# Nanobody design against a nuclear transport factor 2 family protein

Our target is a bacterial protein of the nuclear transport factor 2 family: MDDREQKLATLRAILEGFNAHDVDAILRHFSRDCVFESPRGPEPCGRRFEGIEEVHRGLSARFETIPDVRYDSHGDFVDGDRAVSEWTIRGTTTDGAAIEVRGCDIWTFAPDGRVAVKNSFWKIRDE

Our starting nanobody, numbered sequentially along its chain: QVQLQESGGGLVQPGGSLRLSCAASGTTISETSMGWYRQAPGKERELVASIFKGGFTMYAESVEGRFTISRDNVKNTLYLQMNSLKPEDTAMYYCRDWDRYSWGQGTQVTVSS

A model of the two together, with the target as the first chain:
């Protein structure tokens, strides 16, 4: 299996982990020194989680705040150690707000094929 | 509330072994992800080993192959088996439940040549 096919298989497995709400299944594909930048937060980057423990907390929070969250994939592509996943995120927040928005992840892979960076973006959906 | 009590540290010669224990109360270790951390004087705390609730483990490169994280669900205790110890492993060692943020007082490991 070539390197690009392995990365695509990894991204598919990660999406399956997200739809199973299984943070462990997701994070087995990540490096110990990984970074997650969430699409919302107080900084220009959103909110940054550094290292596997903080990233575990950040991803766990997604399933706590949107307990029925689901992602529908619109495809992935890989170029070298960078990749993009596009999807629609759907669910209902614990305070009752409906979520349905297009988004993407820009990925960086470490040399050993684990995810080094997950950088997430959502479309801004104006009311 | 979660309480974590580390033990098993001590003075050991290079090449020696120690097993650290982290007795937990207020949490069920089989249902959480946990990690062992160390902090040498003047350095930041670093994660050296982690075990996810599903049993998957990760190690810092500096300890991989030498340290083994495990747990005993009956005793509700997390372990760190440390083999082939080096002077650079000298540090205070802490365990942590990743769903909580409490730190214990730690257990000192000193590797003296």
């Amino acid at each position: 299996m070539d390197d690009r096919e392995q990365k695509l298989a990894t991204l598919r497995a990660i999406l399956e982990g997200f739809n199973a709400h299984d943070v462990d299944a997701i994070l087995r594909h990540f490096s110990r020194d990984c970074v997650f930048e969430s699409p919302r937060g107080p900084e220009p980057c959103g909110r940054r989680f550094e290292g596997i423990e903080e990233v575990h907390r950040g991803l766990s929070a997604r399933f706590e705040t949107i307990p029925d969250v689901r992602y529908d994939s619109h495809g992935d592509f890989v170029d070298g150690d960078r990749a993009v996943s596009e999807w629609t995120i759907r669910g209902t927040t614990t305070d009752g707000a409906a979520i349905e928005v297009r988004g993407c992840d820009i990925w960086t892979f470490a040399p050993d094929g684990r995810v080094a960076v997950k950088n997430s973006f959502w479309k801004i959906r104006d009311e | 509330q979660v309480q974590l009590q580390e033990s098993g540290g001590g003075l050991v010669q290079p090449g020696g072994s120690l097993r650290l224990s982290c007795a937990a109360s207020g949490t069920t270790i089989s249902e959480t992800s946990m990690g062992w951390y160390r902090q040498a004087p003047g350095k930041e705390r670093e994660l050296v080993a982690s075990i996810f609730k599903g049993g998957f483990t990760m190690y810092a490169e500096s300890v991989e192959g030498r340290f083994t994280i495990s747990r005993d669900n009956v005793k509700n205790t997390l372990y760190l088996q440390m083999n082939s110890l080096k002077p650079e492993d000298t540090a205070m060692y802490y365990c942590r439940d990743w769903d909580r943020y409490s730190w214990g007082q730690g257990t000192q490991v000193t590797v003296s040549s």

Every structure and every change in binding here is a computer prediction, not a measurement.

## Round 1: G54S

If the binder undergoes G54S, in CDR2, its complex with the target is predicted to form more readily. Glycine offers only a backbone hydrogen bond to the target's D24. Serine keeps that bond, adds one from its hydroxyl and packs against the aspartate. That plausibly explains the gain, even though binder S33 stops packing on target H56. We carry the swap forward.

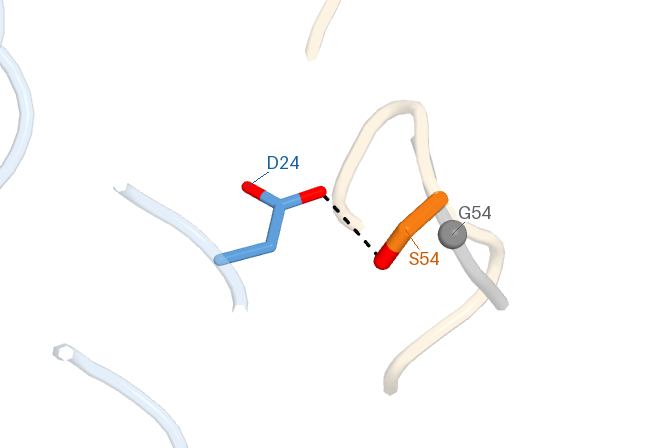
G54S beside target D24, with the old side chain gray, the new one orange and the target's residues blue. Throughout, dashed lines are the polar contacts of just the one model drawn; only those that persist from model to model count as bonds in the text.

## Round 2: F52Y

We evaluate F52Y, also in CDR2, and the prediction is strongly unfavorable. The phenylalanine rests against the target's D24, L27 and I52. With tyrosine, no reliable complex emerges, so we can only infer that this largely nonpolar patch has no place for an added hydroxyl.

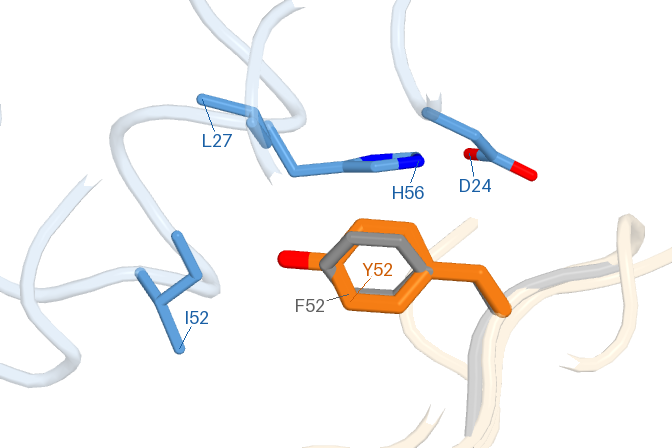
F52Y overlaid on the earlier design's pose, with target D24, L27, I52 and H56.

## Round 3: F52D

The F52D variant's predicted binding falls far below that of the running best, and its placement on the target is uncertain. Aspartate would take the ring away from target L27 and I52 and bring a negative charge near target D24. Either could be costly.

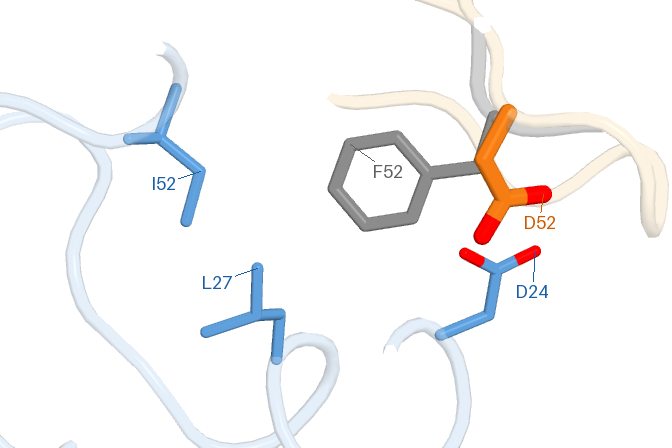
F52D overlaid on the earlier design's pose, with target D24, L27 and I52.

## Round 4: S33D

For S33D, in CDR1, the computed verdict is strongly unfavorable. In the running best, this serine hydrogen-bonds to the target's H56. Aspartate can pair with histidine in principle, yet here we get no dependable pose. Perhaps the site is too tight, or too sheltered from water, for a carboxylate.

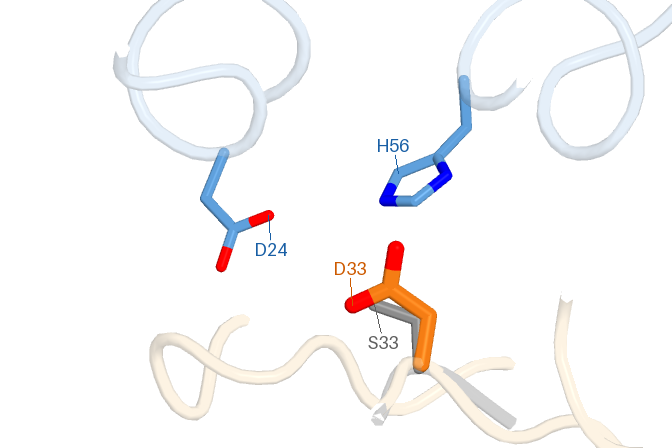
S33D overlaid on the earlier design's pose, with target D24 and H56.

## Round 5: W98F

Here's what W98F, in CDR3, does to this binder: it sharply lowers predicted affinity. Tryptophan lies across I52, E53 and H56 on a target helix. Phenylalanine is aromatic too, but leaves the binding arrangement in doubt, which suggests that the broader indole ring matters.

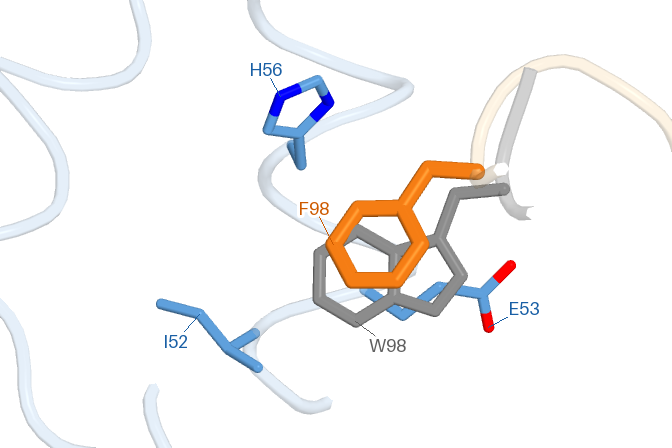
W98F with target I52, E53 and H56.

## Round 6: F52V

Back in CDR2, F52V brings a large loss of predicted affinity, with no trustworthy pose. Valine is hydrophobic, but it is short and branches close to the backbone. It probably cannot span the target's D24, L27 and I52 as phenylalanine does.

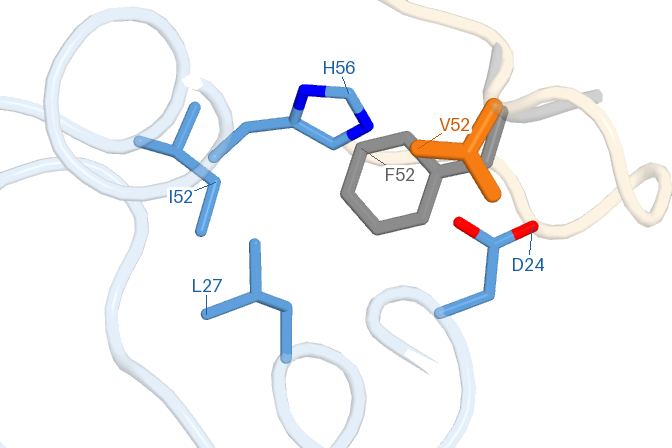
F52V overlaid on the earlier design's pose, with target D24, L27, I52 and H56.

## Round 7: W98K

With W98K in CDR3, the complex is expected to form far less readily. You might imagine lysine reaching the target's E53, but no convincing complex appears. A thin, charged chain is likely a poor substitute for the flat ring covering target I52, E53 and H56.

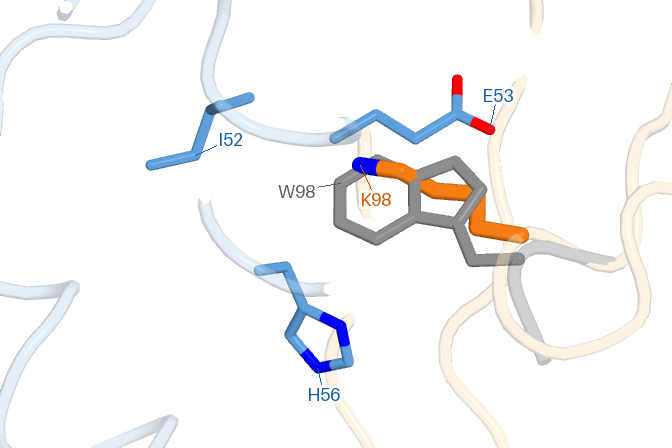
W98K overlaid on the earlier design's pose, with target I52, E53 and H56.

## Round 8: S33A

We assess S33A, in CDR1, and the computed call is favorable. The serine's hydrogen bond to target H56 gives way to packing by alanine's methyl group. The gain comes even though binder R96 now sits near target R57, a like charge. Recalling the aspartate, we can infer that this spot prefers something small and nonpolar. A33 joins S54 in the running best.

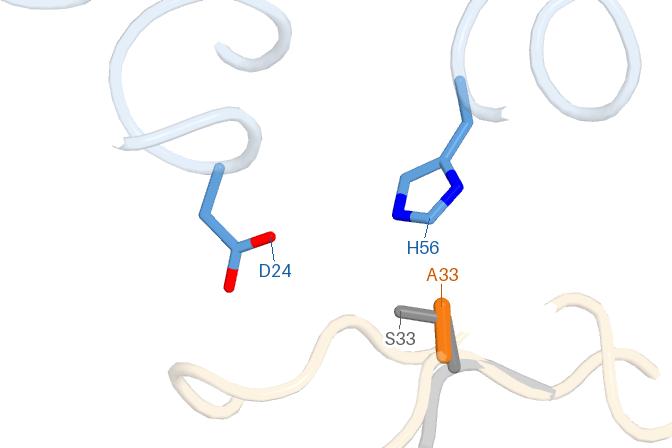
S33A with target D24 and H56.

## Round 9: S54P

In predicted binding, the CDR2 variant S54P trails the running best by a wide margin. Serine holds the target's D24 through both backbone and side chain. Proline has neither a backbone NH nor a hydroxyl to donate, and it constrains the loop. Those differences could explain why the nanobody finds no settled position.

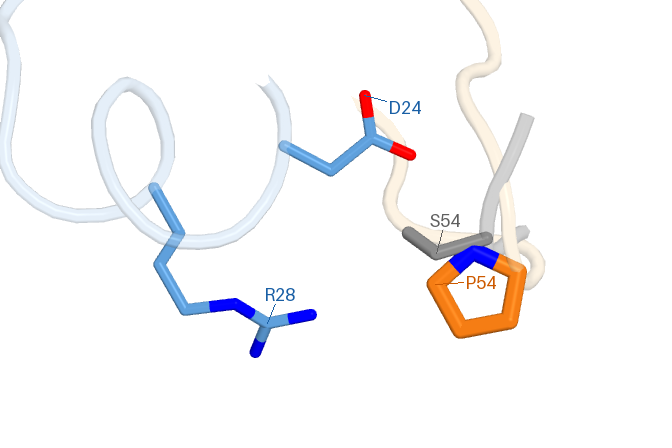
S54P overlaid on the earlier design's pose, with target D24 and R28.

## Round 10: F56L

For F56L, further along CDR2, the prediction is again strongly unfavorable. This phenylalanine packs against the target's R28, and an aromatic face is a good partner for arginine's flat, charged end. Leucine lacks that face, which may be why it yields no reliable complex.

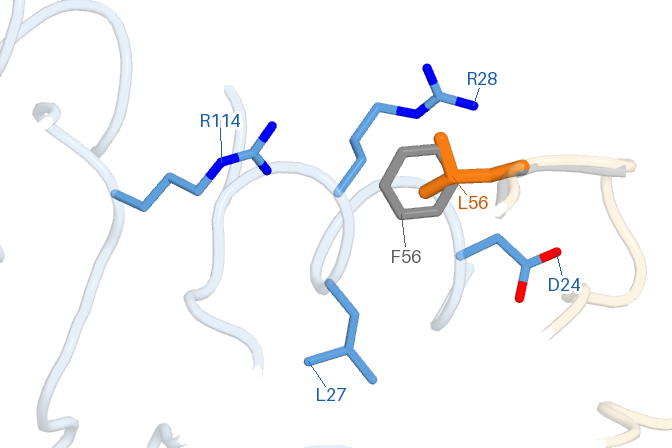
F56L overlaid on the earlier design's pose, with target D24, L27, R28 and R114.

## Round 11: F52Y

Here's what F52Y does with A33 in place: it lowers predicted affinity steeply, as it did before. The CDR2 phenylalanine now touches target H56 as well as D24, L27 and I52, and tyrosine again leaves the pose unresolved. Removing the hydroxyl at binder position 33 apparently makes no room for one here.

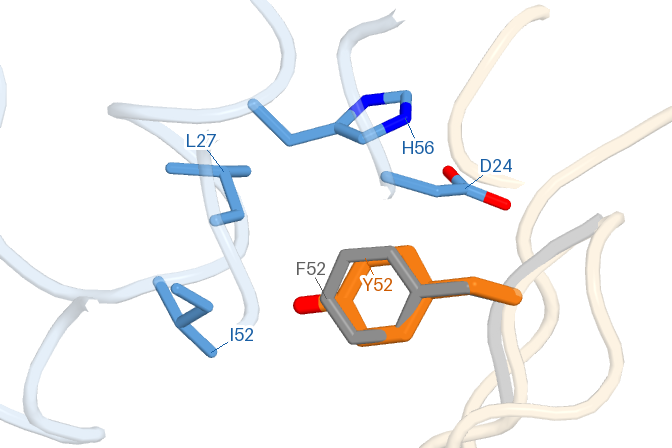
F52Y overlaid on the earlier design's pose, with target D24, L27, I52 and H56.

## Round 12: S54N

The CDR2 swap S54N gives a large predicted loss. Asparagine keeps the backbone hydrogen bond and the packing against target D24, but the side-chain hydrogen bond disappears. Glycine lacked that bond too, so it may be only part of the story. The bulkier amide could also fit this turn poorly.

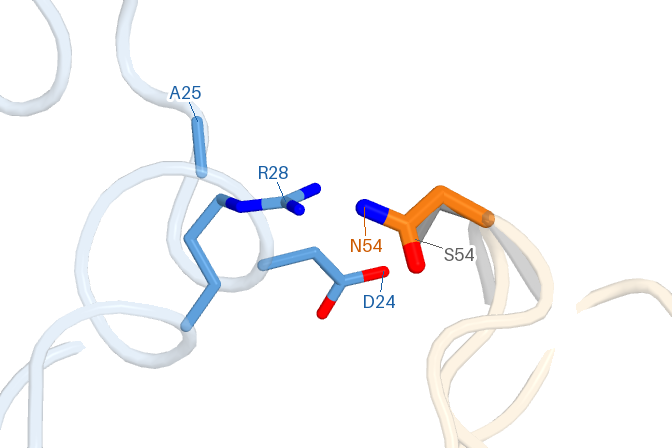
S54N with target D24, A25 and R28.

## Round 13: Y101E

If we make Y101E, in CDR3, the complex is predicted to form more readily. Tyrosine packs on the target's R57, whereas glutamate only grazes it, with no steady salt bridge. Meanwhile, binder R96 is no longer close to that arginine. The benefit may therefore be electrostatic, with an acid nearby and less repulsion between positive charges. We keep E101 alongside A33 and S54.

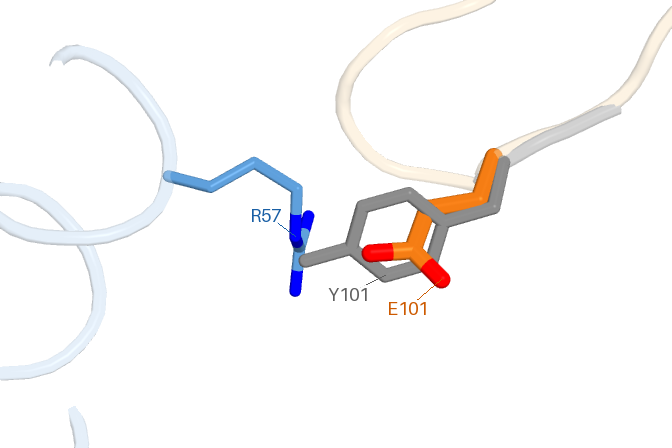
Y101E with target R57.

## Round 14: T32N

We evaluate T32N, in CDR1, and the predicted effect is neutral. Neither threonine nor asparagine makes a lasting contact with the target, so there is presumably little to gain or lose. The running best keeps T32.

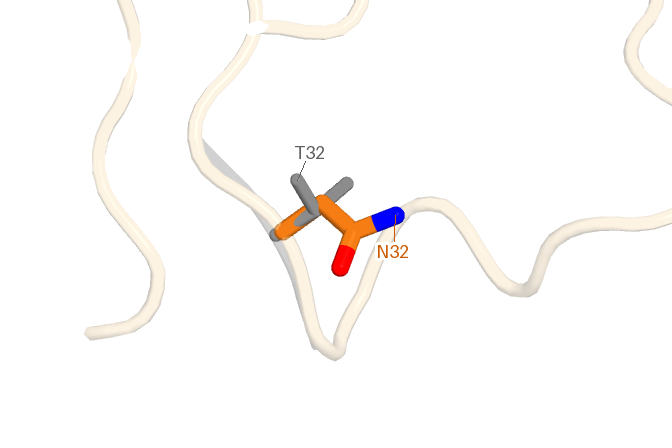
T32N, with no target residue close enough to draw.

## Round 15: D99N

The D99N variant, in CDR3, underperforms the running best in predicted binding. Aspartate only brushes the target's H56 and R57, and asparagine makes no consistent contact. Binder F52 also loses its packing on target H56. Since the two side chains are similar in shape, the negative charge probably helps, by attracting R57 or by steadying the loop. D99 stays.

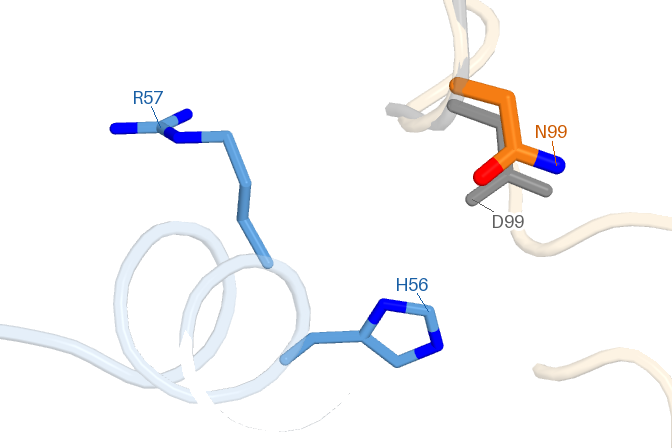
D99N with target H56 and R57.

## Round 16: F56M

For F56M, in CDR2, the computed outcome is strongly unfavorable. Methionine still packs on the target's R28, so the contacts alone don't explain the drop. Taken with the leucine result, it suggests that this arginine needs an aromatic partner.

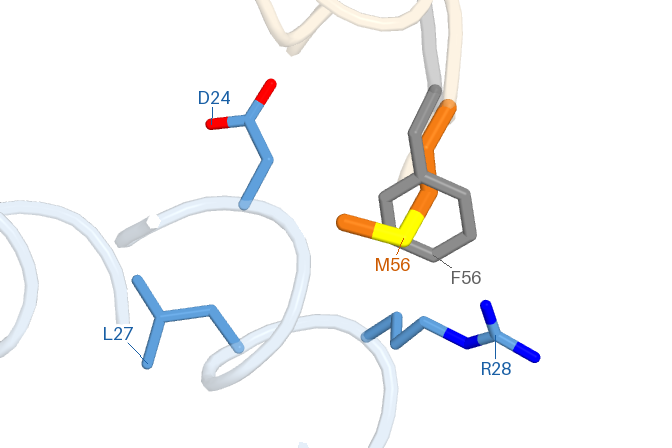
F56M with target D24, L27 and R28.

## Round 17: W98R

Here's what W98R does in CDR3: it greatly lowers predicted affinity, and no credible pose remains. Arginine has a flat tip and could attract target E53, but binder R96 already pairs with that glutamate. As with phenylalanine and lysine, the likely problem is losing tryptophan's broad cover over target I52, E53 and H56.

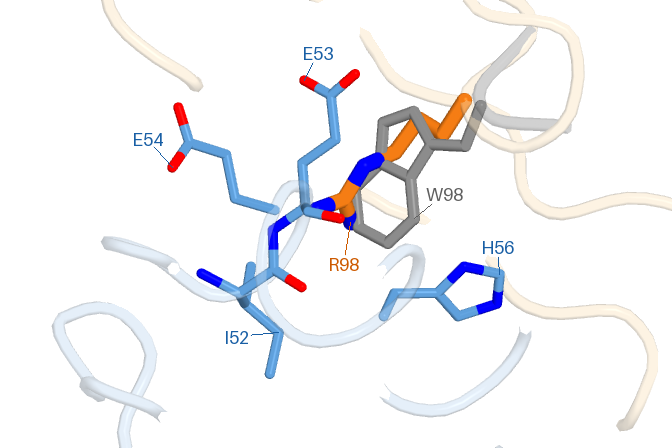
W98R overlaid on the earlier design's pose, with target I52, E53, E54 and H56.

## Round 18: Y59I

With Y59I, at the end of CDR2, predicted affinity stays about level. Tyrosine makes only glancing contact with the target's R32. With isoleucine, the backbone hydrogen-bonds to R32, and binder M58 packs on it as well. These extra contacts bring no clear benefit, so we keep Y59.

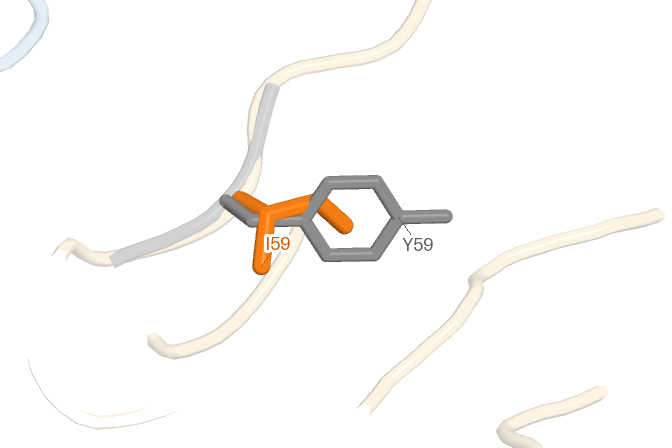
Y59I, with no target residue close enough to draw.

## The resulting design and what this target wants

The best design overall carries S33A, G54S and Y101E: QVQLQESGGGLVQPGGSLRLSCAASGTTISETAMGWYRQAPGKERELVASIFKSGFTMYAESVEGRFTISRDNVKNTLYLQMNSLKPEDTAMYYCRDWDRESWGQGTQVTVSS

Its interface is modelled with confidence, and its predicted binding is far better than that of our starting nanobody.

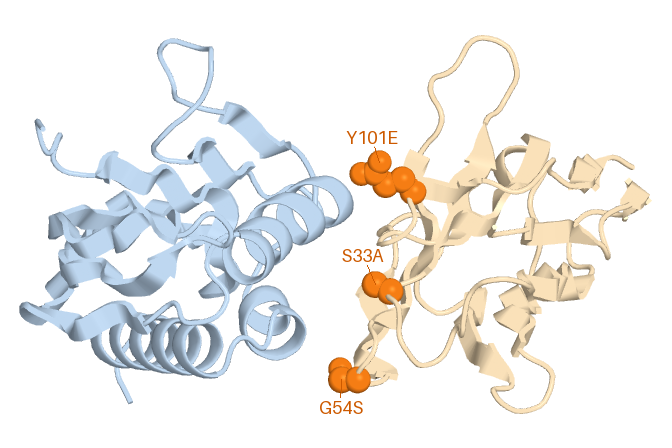
The whole final complex, with the target pale blue, the binder pale orange and the side chains that differ from the start as orange spheres.

So what do the predictions favor? First, they favor specific aromatic side chains against the target's helices. Binder F52 covers target D24, L27, I52 and H56, binder F56 meets target R28, and binder W98 lies over target I52, E53 and H56. Every replacement we try at these positions fares far worse, even another aromatic at 52 or 98.

Second, they favor small residues beside those rings: alanine at binder position 33, against target H56, and serine at 54, hydrogen-bonding to target D24. Avoid aspartate at 33, and proline or asparagine at 54.

Third, they favor acids at binder positions 99 and 101, near target R57, even without a firm salt bridge. Binder positions 32 and 59 tolerate the swaps we try, without gaining from them.

Other contacts complete the modelled interface, though we never vary them. Binder R96 forms a salt bridge with target E53, and framework Y37 hydrogen-bonds to the same glutamate. The backbone of binder K53 bonds to target D24, while binder M58 and A60 pack on target I52 and R32, respectively.

For this target, then, the predictions favor keeping the rings, fitting small side chains beside them and placing negative charge near the target's R57.